# Side-chain substitutions in a minibinder against an archaeal Toprim domain protein

A surface that mixes oily rings with charged groups poses two problems at once: a binder must cover the nonpolar patches without leaving the neighbouring charges cut off from water and unpaired. The site considered here, on a Toprim domain-containing protein from a Thermoprotei archaeon, is such a surface. It lies mostly near the C-terminus of the sequence shown, where tyrosine, phenylalanine and leucine are interspersed with glutamate and lysine.

Target sequence: MKPRNQAVEEIRRIIEEMNKNVDVVIVEGVHDESVLRSLGYRGEILKFSSFRGVLSISDFLEREFSRKSVLILTDYDRRGEMINKRIKKALESSYVKIEERLRKELKILLLKYSMKTIEEAREFVNYSEFL

The starting design, a helical minibinder of 89 residues: GLSPEEAAKKLMRELKDRVNPYVQFQFFNYFRKKLKENPEYYKELERFRKLALSVDGKEIDRLFKKYRDEGLSPEEAAEKVVKELLKKQ

Computed backbone of the complex, before any changes:
Amino acid sequence: MKPRNQAVEEIRRIIEEMNKNVDVVIVEGVHDESVLRSLGYRGEILKFSSFRGVLSISDFLEREFSRKSVLILTDYDRRGEMINKRIKKALESSYVKIEERLRKELKILLLKYSMKTIEEAREFVNYSEFL
Amino acid sequence: GLSPEEAAKKLMRELKDRVNPYVQFQFFNYFRKKLKENPEYYKELERFRKLALSVDGKEIDRLFKKYRDEGLSPEEAAEKVVKELLKKQ
Repeated sequence: MKPRNQAVEEIRRIIEEMNKNVDVVIVEGVHDESVLRSLGYRGEILKFSSFRGVLSISDFLEREFSRKSVLILTDYDRRGEMINKRIKKALESSYVKIEERLRKELKILLLKYSMKTIEEAREFVNYSEFL
Repeated sequence: GLSPEEAAKKLMRELKDRVNPYVQFQFFNYFRKKLKENPEYYKELERFRKLALSVDGKEIDRLFKKYRDEGLSPEEAAEKVVKELLKKQ
């Protein structure tokens, strides 16, 4: 099967790196979970919307994911970046490992192609698979 | 004639390597929907195709990015780019 385009390959590479190196991904809600599953992420997902706030999810992570790798994939808008920053701060003295590189790499990739969200990337990938 | 899907795919292939792949995808979505609603929109597709192939694809990409940066959705940005190019006729 010939490659569809470089953008799809770059997106798939990041998803596979997540599958290999990340123990849990934090998303904002149910829609984001569905998007990641559609893109091929197979690992554990926690939805921020299922918790009472930053301290609640941070306490859970400290108990259940000590010495594990956590990727925070809240949106790249002001609210999503605030949630990311606050969870990181709450866990800075813990044994939880925050995967900051992959969050940053995904942001850069999305901006390269004038995408703003992972949902937009999922729509694009799905389109390319049917051509 | 071509079905809406086939007409939109043809445009996408003609813009390959000239326009950002995501922008191509959004033009495909735009014209497919317009043709489903009104087959006469094929005239606008043909006008757009000629204009899009006559300009620098980087300008198309720049306009799309500009509208995305202004807060428009991908669908809104694609529509606005299409309408601006069609005005230049």

All structures and binding effects here are predictions, not measurements, and may be mistaken. Each trial alters the parent sequence, meaning the best design up to that point, and is compared with it.

## Trial 1: N20W

With N20W, computed binding goes down sharply. The binder's Asn20 sits in the loop before helix 2, against target Tyr113, and the tryptophan variant cannot be placed reliably on the target. A large indole may not fit where a compact amide does.

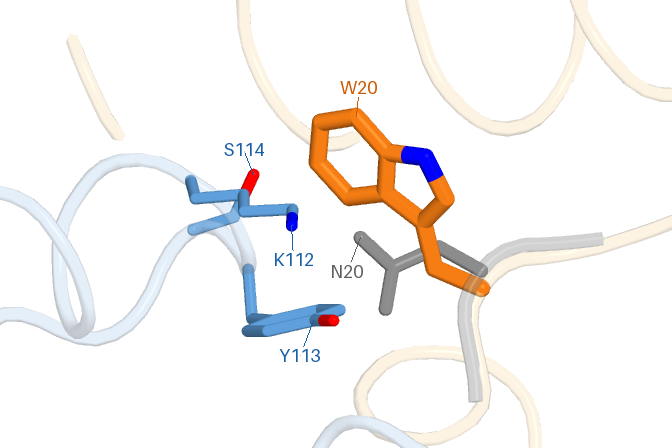
N20W overlaid on the parent's pose near target Lys112, Tyr113 and Ser114, with the old side chain gray, the new one orange and target residues blue. Only one of the repeated predictions is pictured each time, with dashes for its possible hydrogen bonds; a bond that most other predictions lack is treated as absent in the text.

## Trial 2: R68M

R68M is predicted to be very harmful. In binder helix 4, Arg68 forms a salt bridge with target Glu120, hydrogen-bonds to the backbone of target Ser114, and lies along target Lys116, to which its own backbone also bonds. Methionine offers a long chain but no charge or side-chain donors, which probably explains why no dependable complex emerges.

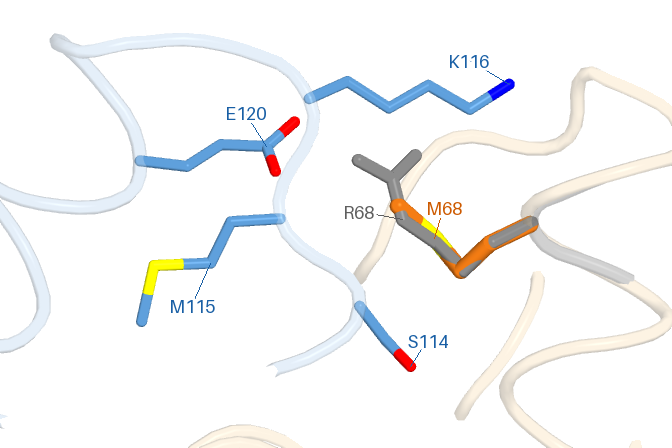
R68M overlaid on the parent's pose beside target Ser114, Met115, Lys116 and Glu120.

## Trial 3: Y22E and R68A

Computed binding falls steeply when Y22E and R68A are combined. Tyr22, in binder helix 2, nestles among target Ser114, Met115, Glu120 and Phe124. Glutamate would bring a negative charge beside Glu120, while alanine removes the arginine that pairs with it. The binding mode becomes uncertain, and either substitution could be responsible.

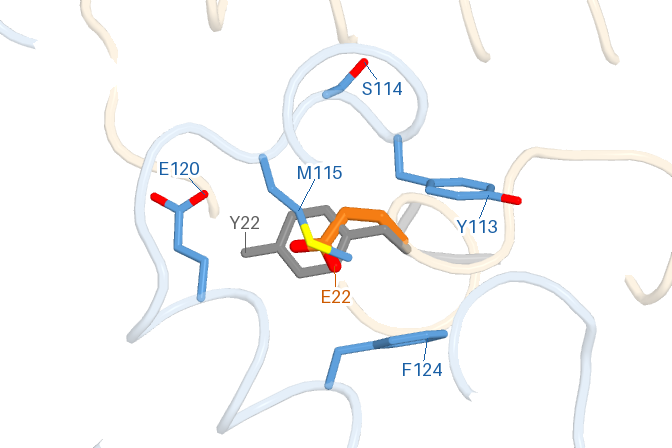
Y22E overlaid on the parent's pose among target Ser114, Met115, Glu120 and Phe124.

## Trial 4: M12R

The prediction for M12R is strongly harmful. Met12, in binder helix 1, rests against target Tyr127 and Leu131, and with arginine there the model finds no convincing arrangement. A charged group is plausibly a poor match for these largely nonpolar neighbours.

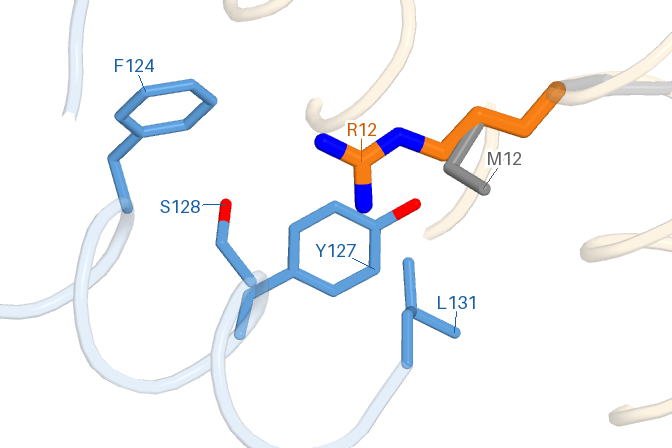
M12R overlaid on the parent's pose near target Tyr127 and Leu131.

## Trial 5: D69L

D69L sends computed binding far down. Asp69, in binder helix 4, only grazes target Lys116, yet the leucine variant has no reliable placement. Lost attraction to the lysine may contribute, but so faint a contact does not explain so large an effect.

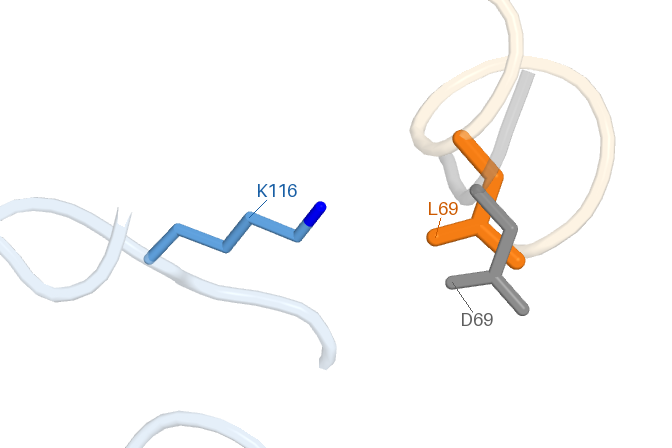
D69L beside target Lys116.

## Trial 6: Y22M

Y22M is predicted to be harmful. Methionine replaces the binder ring that touches target Ser114, Met115, Glu120 and Phe124, and the complex is no longer well defined. Hydrophobicity alone seems insufficient here, perhaps because a flexible chain fills the space less well than a flat ring.

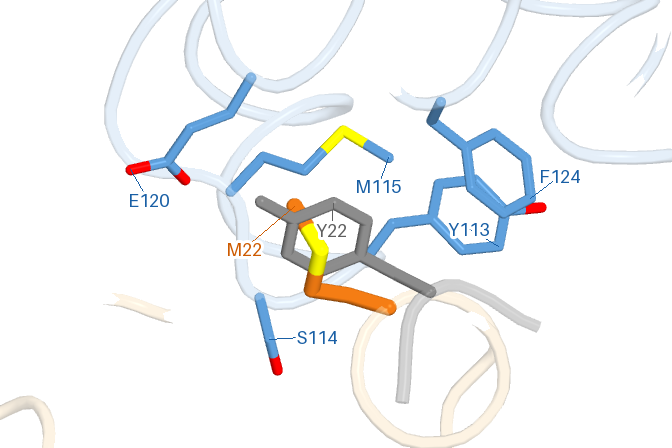
Y22M among target Ser114, Met115, Glu120 and Phe124.

## Trial 7: F64H

Under F64H, computed binding goes down by a wide margin. Phe64, in binder helix 4, leans on target Ser114, whereas the histidine variant yields no trustworthy docking. The smaller, more polar ring may cover this spot poorly or disturb the binder's own packing.

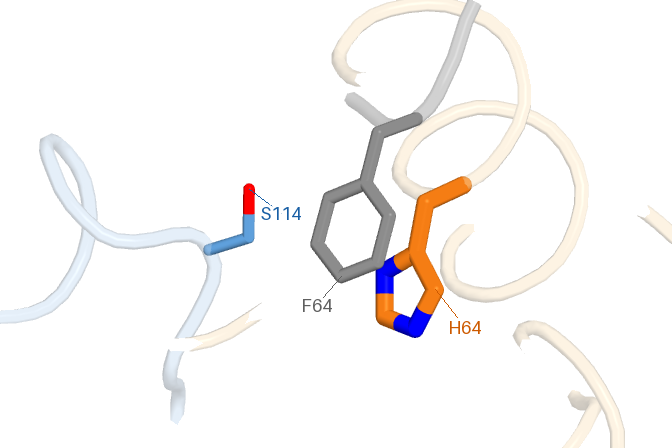
F64H beside target Ser114.

## Trial 8: M12F, K16S and D17E

Together, M12F, K16S and D17E are predicted to be harmless, leaving computed binding about level. The binder's Phe12 touches target Leu131 but gives up methionine's contact with Tyr127. In the following loop, position 16 still has no lasting partner, and Glu17 just brushes target Pro3. Binder Tyr22 also gains a hydrogen bond to target Glu120. These small changes may offset one another, and the starting design remains the parent sequence.

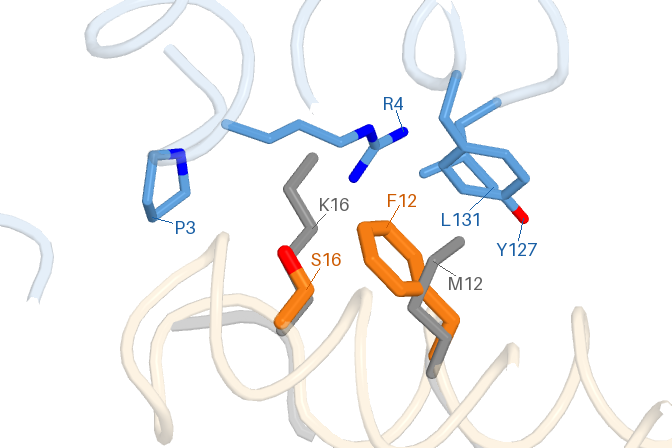
M12F and K16S with target Pro3, Arg4, Tyr127 and Leu131.

## Trial 9: F28Y and R68Y

Pairing F28Y with R68Y is predicted to do great harm. Phe28, in binder helix 2, meets target Tyr127 and here acquires a hydroxyl, while tyrosine at binder position 68 cannot form the salt bridge to target Glu120. No credible complex results. Losing the arginine could suffice, as in trial 2, so little is learned about Tyr28.

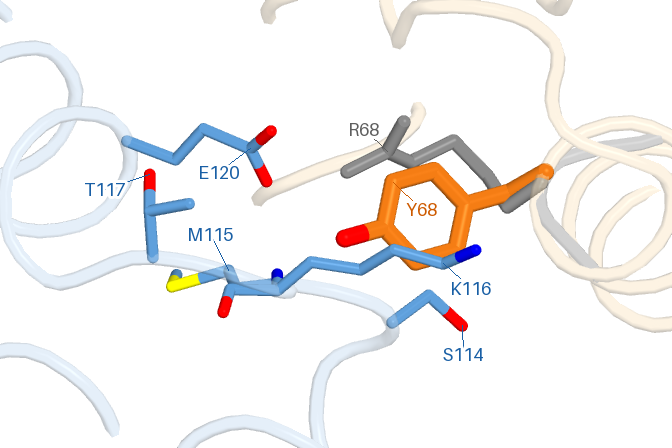
R68Y overlaid on the parent's pose near target Ser114, Lys116 and Glu120.

## Trial 10: K9T, F28M and G71S

Computed binding drops heavily with K9T, F28M and G71S. In the parent sequence, Lys9 of helix 1 lightly touches target Leu131, Phe28 lies against target Tyr127, and the loop residue Gly71 makes no persistent contact. The variant's position on the target is unresolved. Loss of the ring is one possible cause and a less flexible loop another, but the trial cannot separate them.

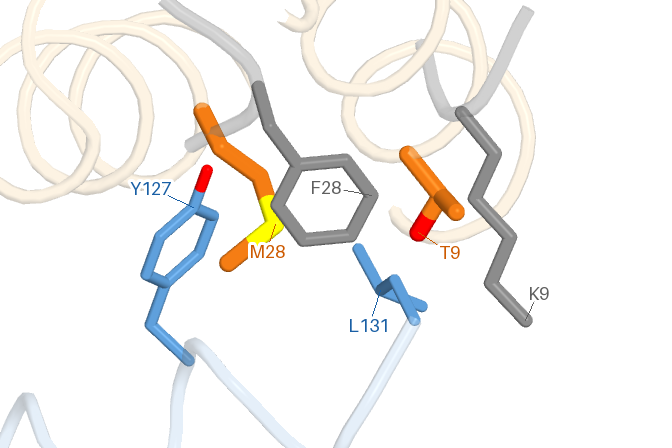
F28M and K9T near target Tyr127 and Leu131.

## Trial 11: Y22F and N29K

With Y22F and N29K, computed binding goes up. The binder's Phe22 retains all four of tyrosine's target neighbours and adds Tyr113, suggesting that the hydroxyl is dispensable. Further along helix 2, Asn29 has no regular partner, but the longer, positive Lys29 reaches target Glu123 and forms a salt bridge. Either change may supply the gain, and both enter the parent sequence.

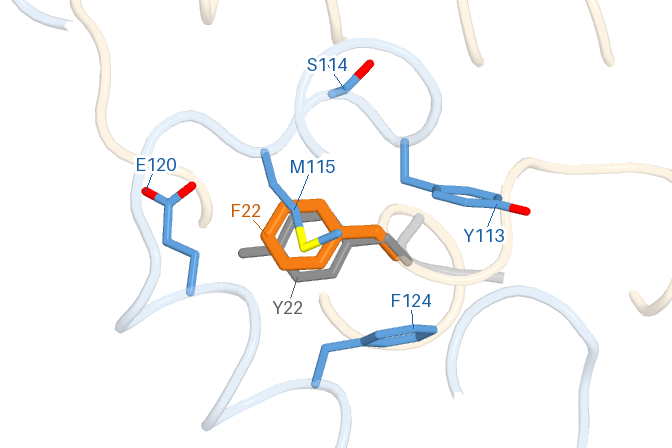
Y22F among target Tyr113, Ser114, Met115, Glu120 and Phe124.

## Trial 12: F25V

F25V is predicted to be helpful. In binder helix 2, Phe25 touches target Glu123, Phe124 and Tyr127, and valine keeps only the two aromatic partners. Elsewhere, binder Lys9 and Phe28 settle against target Leu131 and binder Asn20 hydrogen-bonds to the backbone of target Tyr113, although binder Met12 leaves Tyr127. The smaller side chain may let the surfaces seat more snugly. Val25 is carried forward.

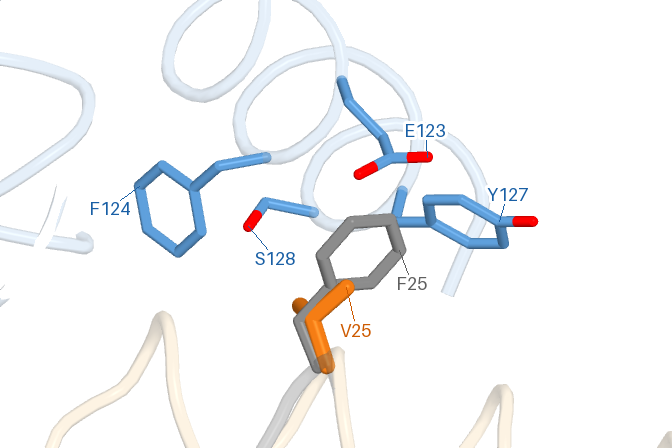
F25V facing target Glu123, Phe124 and Tyr127.

## Trial 13: Q26H

Q26H lowers computed binding. In binder helix 2, histidine presses on target Glu123, which Gln26 only skims. Binder Met12, Pro21 and Phe22 gain contacts with target Phe130, Leu131 and Glu123, respectively. However, binder Val25 loses target Phe124, and binder Lys9 and Phe28 lose Leu131. The ring appears to shift the interface into a poorer fit, so Gln26 stays.

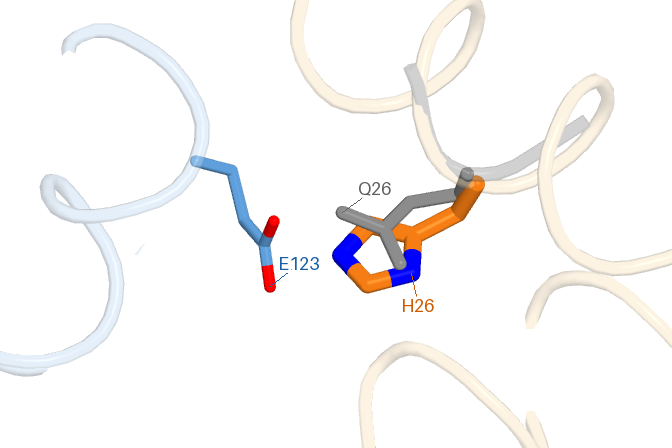
Q26H beside target Glu123.

## Trial 14: R32V

Computed binding goes up with R32V. Arg32, in binder helix 2, hydrogen-bonds to target Tyr127, while valine makes no sustained contact. Binder Pro21 now touches target Pro3 and Arg4, binder Gln24 hydrogen-bonds to Arg4, and binder Met12 slips off Leu131. The arginine's bond seems expendable, and the benefit may come indirectly from a small repositioning. Val32 joins the parent sequence.

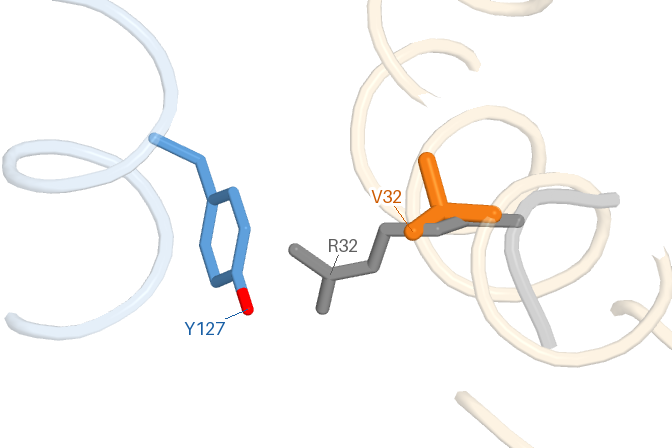
R32V near target Tyr127.

## Trial 15: V55R and V82M

The combination of V55R and V82M is predicted to be harmful. Neither binder position, in a loop and helix 5 respectively, engages the target before or after. Binder Lys9 loses target Leu131, and binder Lys16 approaches the similarly charged target Arg4. Any effect is presumably relayed through the binder's fold, and the pair is not kept.

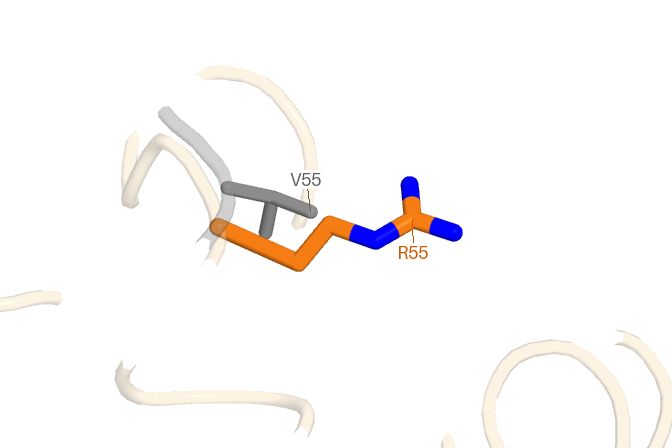
V55R, with no target residue near enough to be drawn.

## Trial 16: Y67F

Y67F is predicted to be harmless, with essentially no change in computed binding. Neither ring at this position in binder helix 4 holds a contact with the target, so the hydroxyl probably matters little. Binder Met12 regains target Leu131 without evident benefit, and the parent sequence is unchanged.

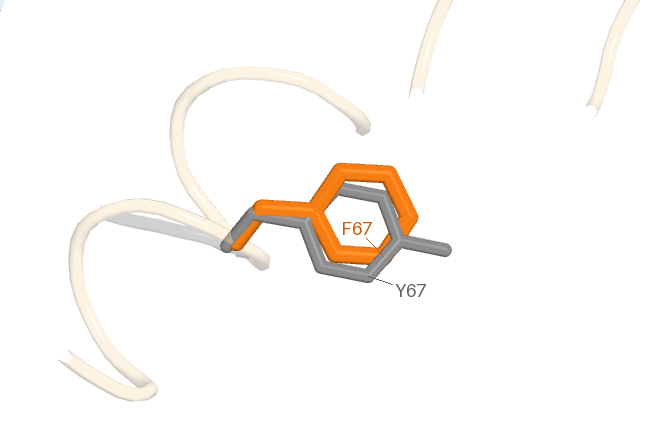
Y67F, with no target residue close enough to show.

## Trial 17: M12A, V23L and K87A

When M12A, V23L and K87A are made together, computed binding goes up. The binder's Met12 has no stable target contact in the parent sequence, whereas Ala12 sits against target Leu131. Positions 23 and 87, in binder helices 2 and 5, remain without partners, and the contacts of binder Pro21 and Gln24 with the target's N-terminus disappear. Closer approach through alanine or better helix stability could be responsible. All three are retained, with none individually credited.

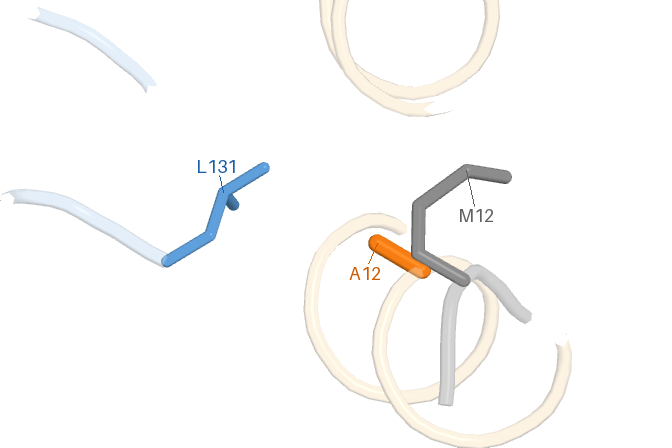
M12A beside target Leu131.

## Trial 18: R68E

R68E is predicted to be severely harmful. Binder Arg68 still bonds to the backbone of target Ser114 and pairs with Glu120, despite the nearby positive charge of target Lys116. Glutamate might suit that lysine, but it cannot donate the side-chain hydrogen bond and would be expected to repel Glu120. The variant has no dependable binding mode and is set aside.

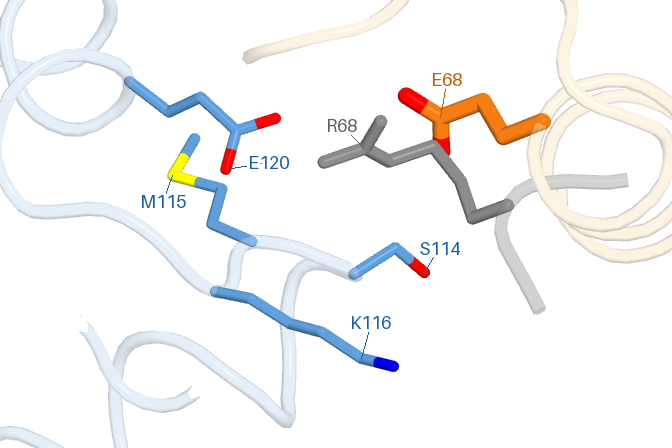
R68E overlaid on the parent's pose beside target Ser114, Lys116 and Glu120.

## The final design

The best design overall comes from trial 17 and carries M12A, Y22F, V23L, F25V, N29K, R32V and K87A. Its computed binding is far better than that of the starting design, and its interface is modelled with confidence.

Final sequence: GLSPEEAAKKLARELKDRVNPFLQVQFFKYFVKKLKENPEYYKELERFRKLALSVDGKEIDRLFKKYRDEGLSPEEAAEKVVKELLAKQ

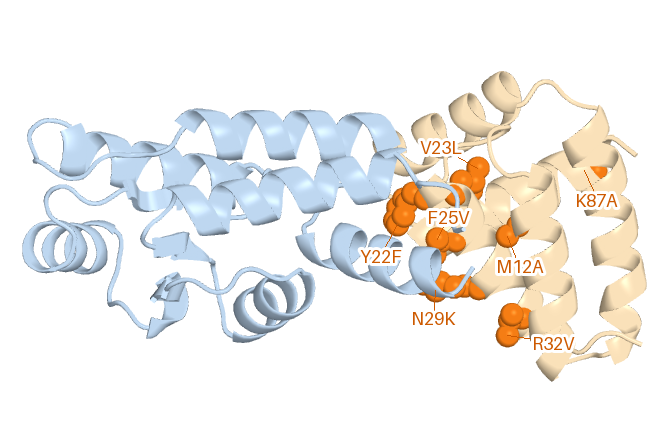
The final complex, with the target pale blue, the binder pale orange and side chains that differ from the start as orange spheres.

## What this target wants from a binder

The predictions favor a nonpolar face on binder helix 2. Pro21 meets target Tyr113 and Phe124, an aromatic ring at position 22 sits among target Ser114, Met115, Glu120 and Phe124, and Phe28 covers target Tyr127, Phe130 and Leu131. Between them, at position 25, valine is preferred to phenylalanine. Binder position 12, facing target Leu131, accommodates nonpolar side chains of quite different sizes, while Phe64 lies against target Ser114.

Around this face, the predictions favor positive partners for the target's glutamates. Binder Arg68, which links target Glu120 and the Ser114 backbone, has the strongest support, since every variant lacking it fares much worse. Binder Lys29 and Gln26 engage target Glu123, though the lysine is never tested alone. Binder Asn20 and Lys9 add hydrogen bonds to the target backbone at Tyr113 and Phe130.

The binder changes predicted to be worth avoiding are removal or reversal of the charge at 68, arginine at 12, tryptophan at 20, methionine at 22, histidine at 26 or 64, and leucine in place of Asp69. On this surface, the predictions favor side chains matched to their neighbours in size and charge over those that merely touch more of the target.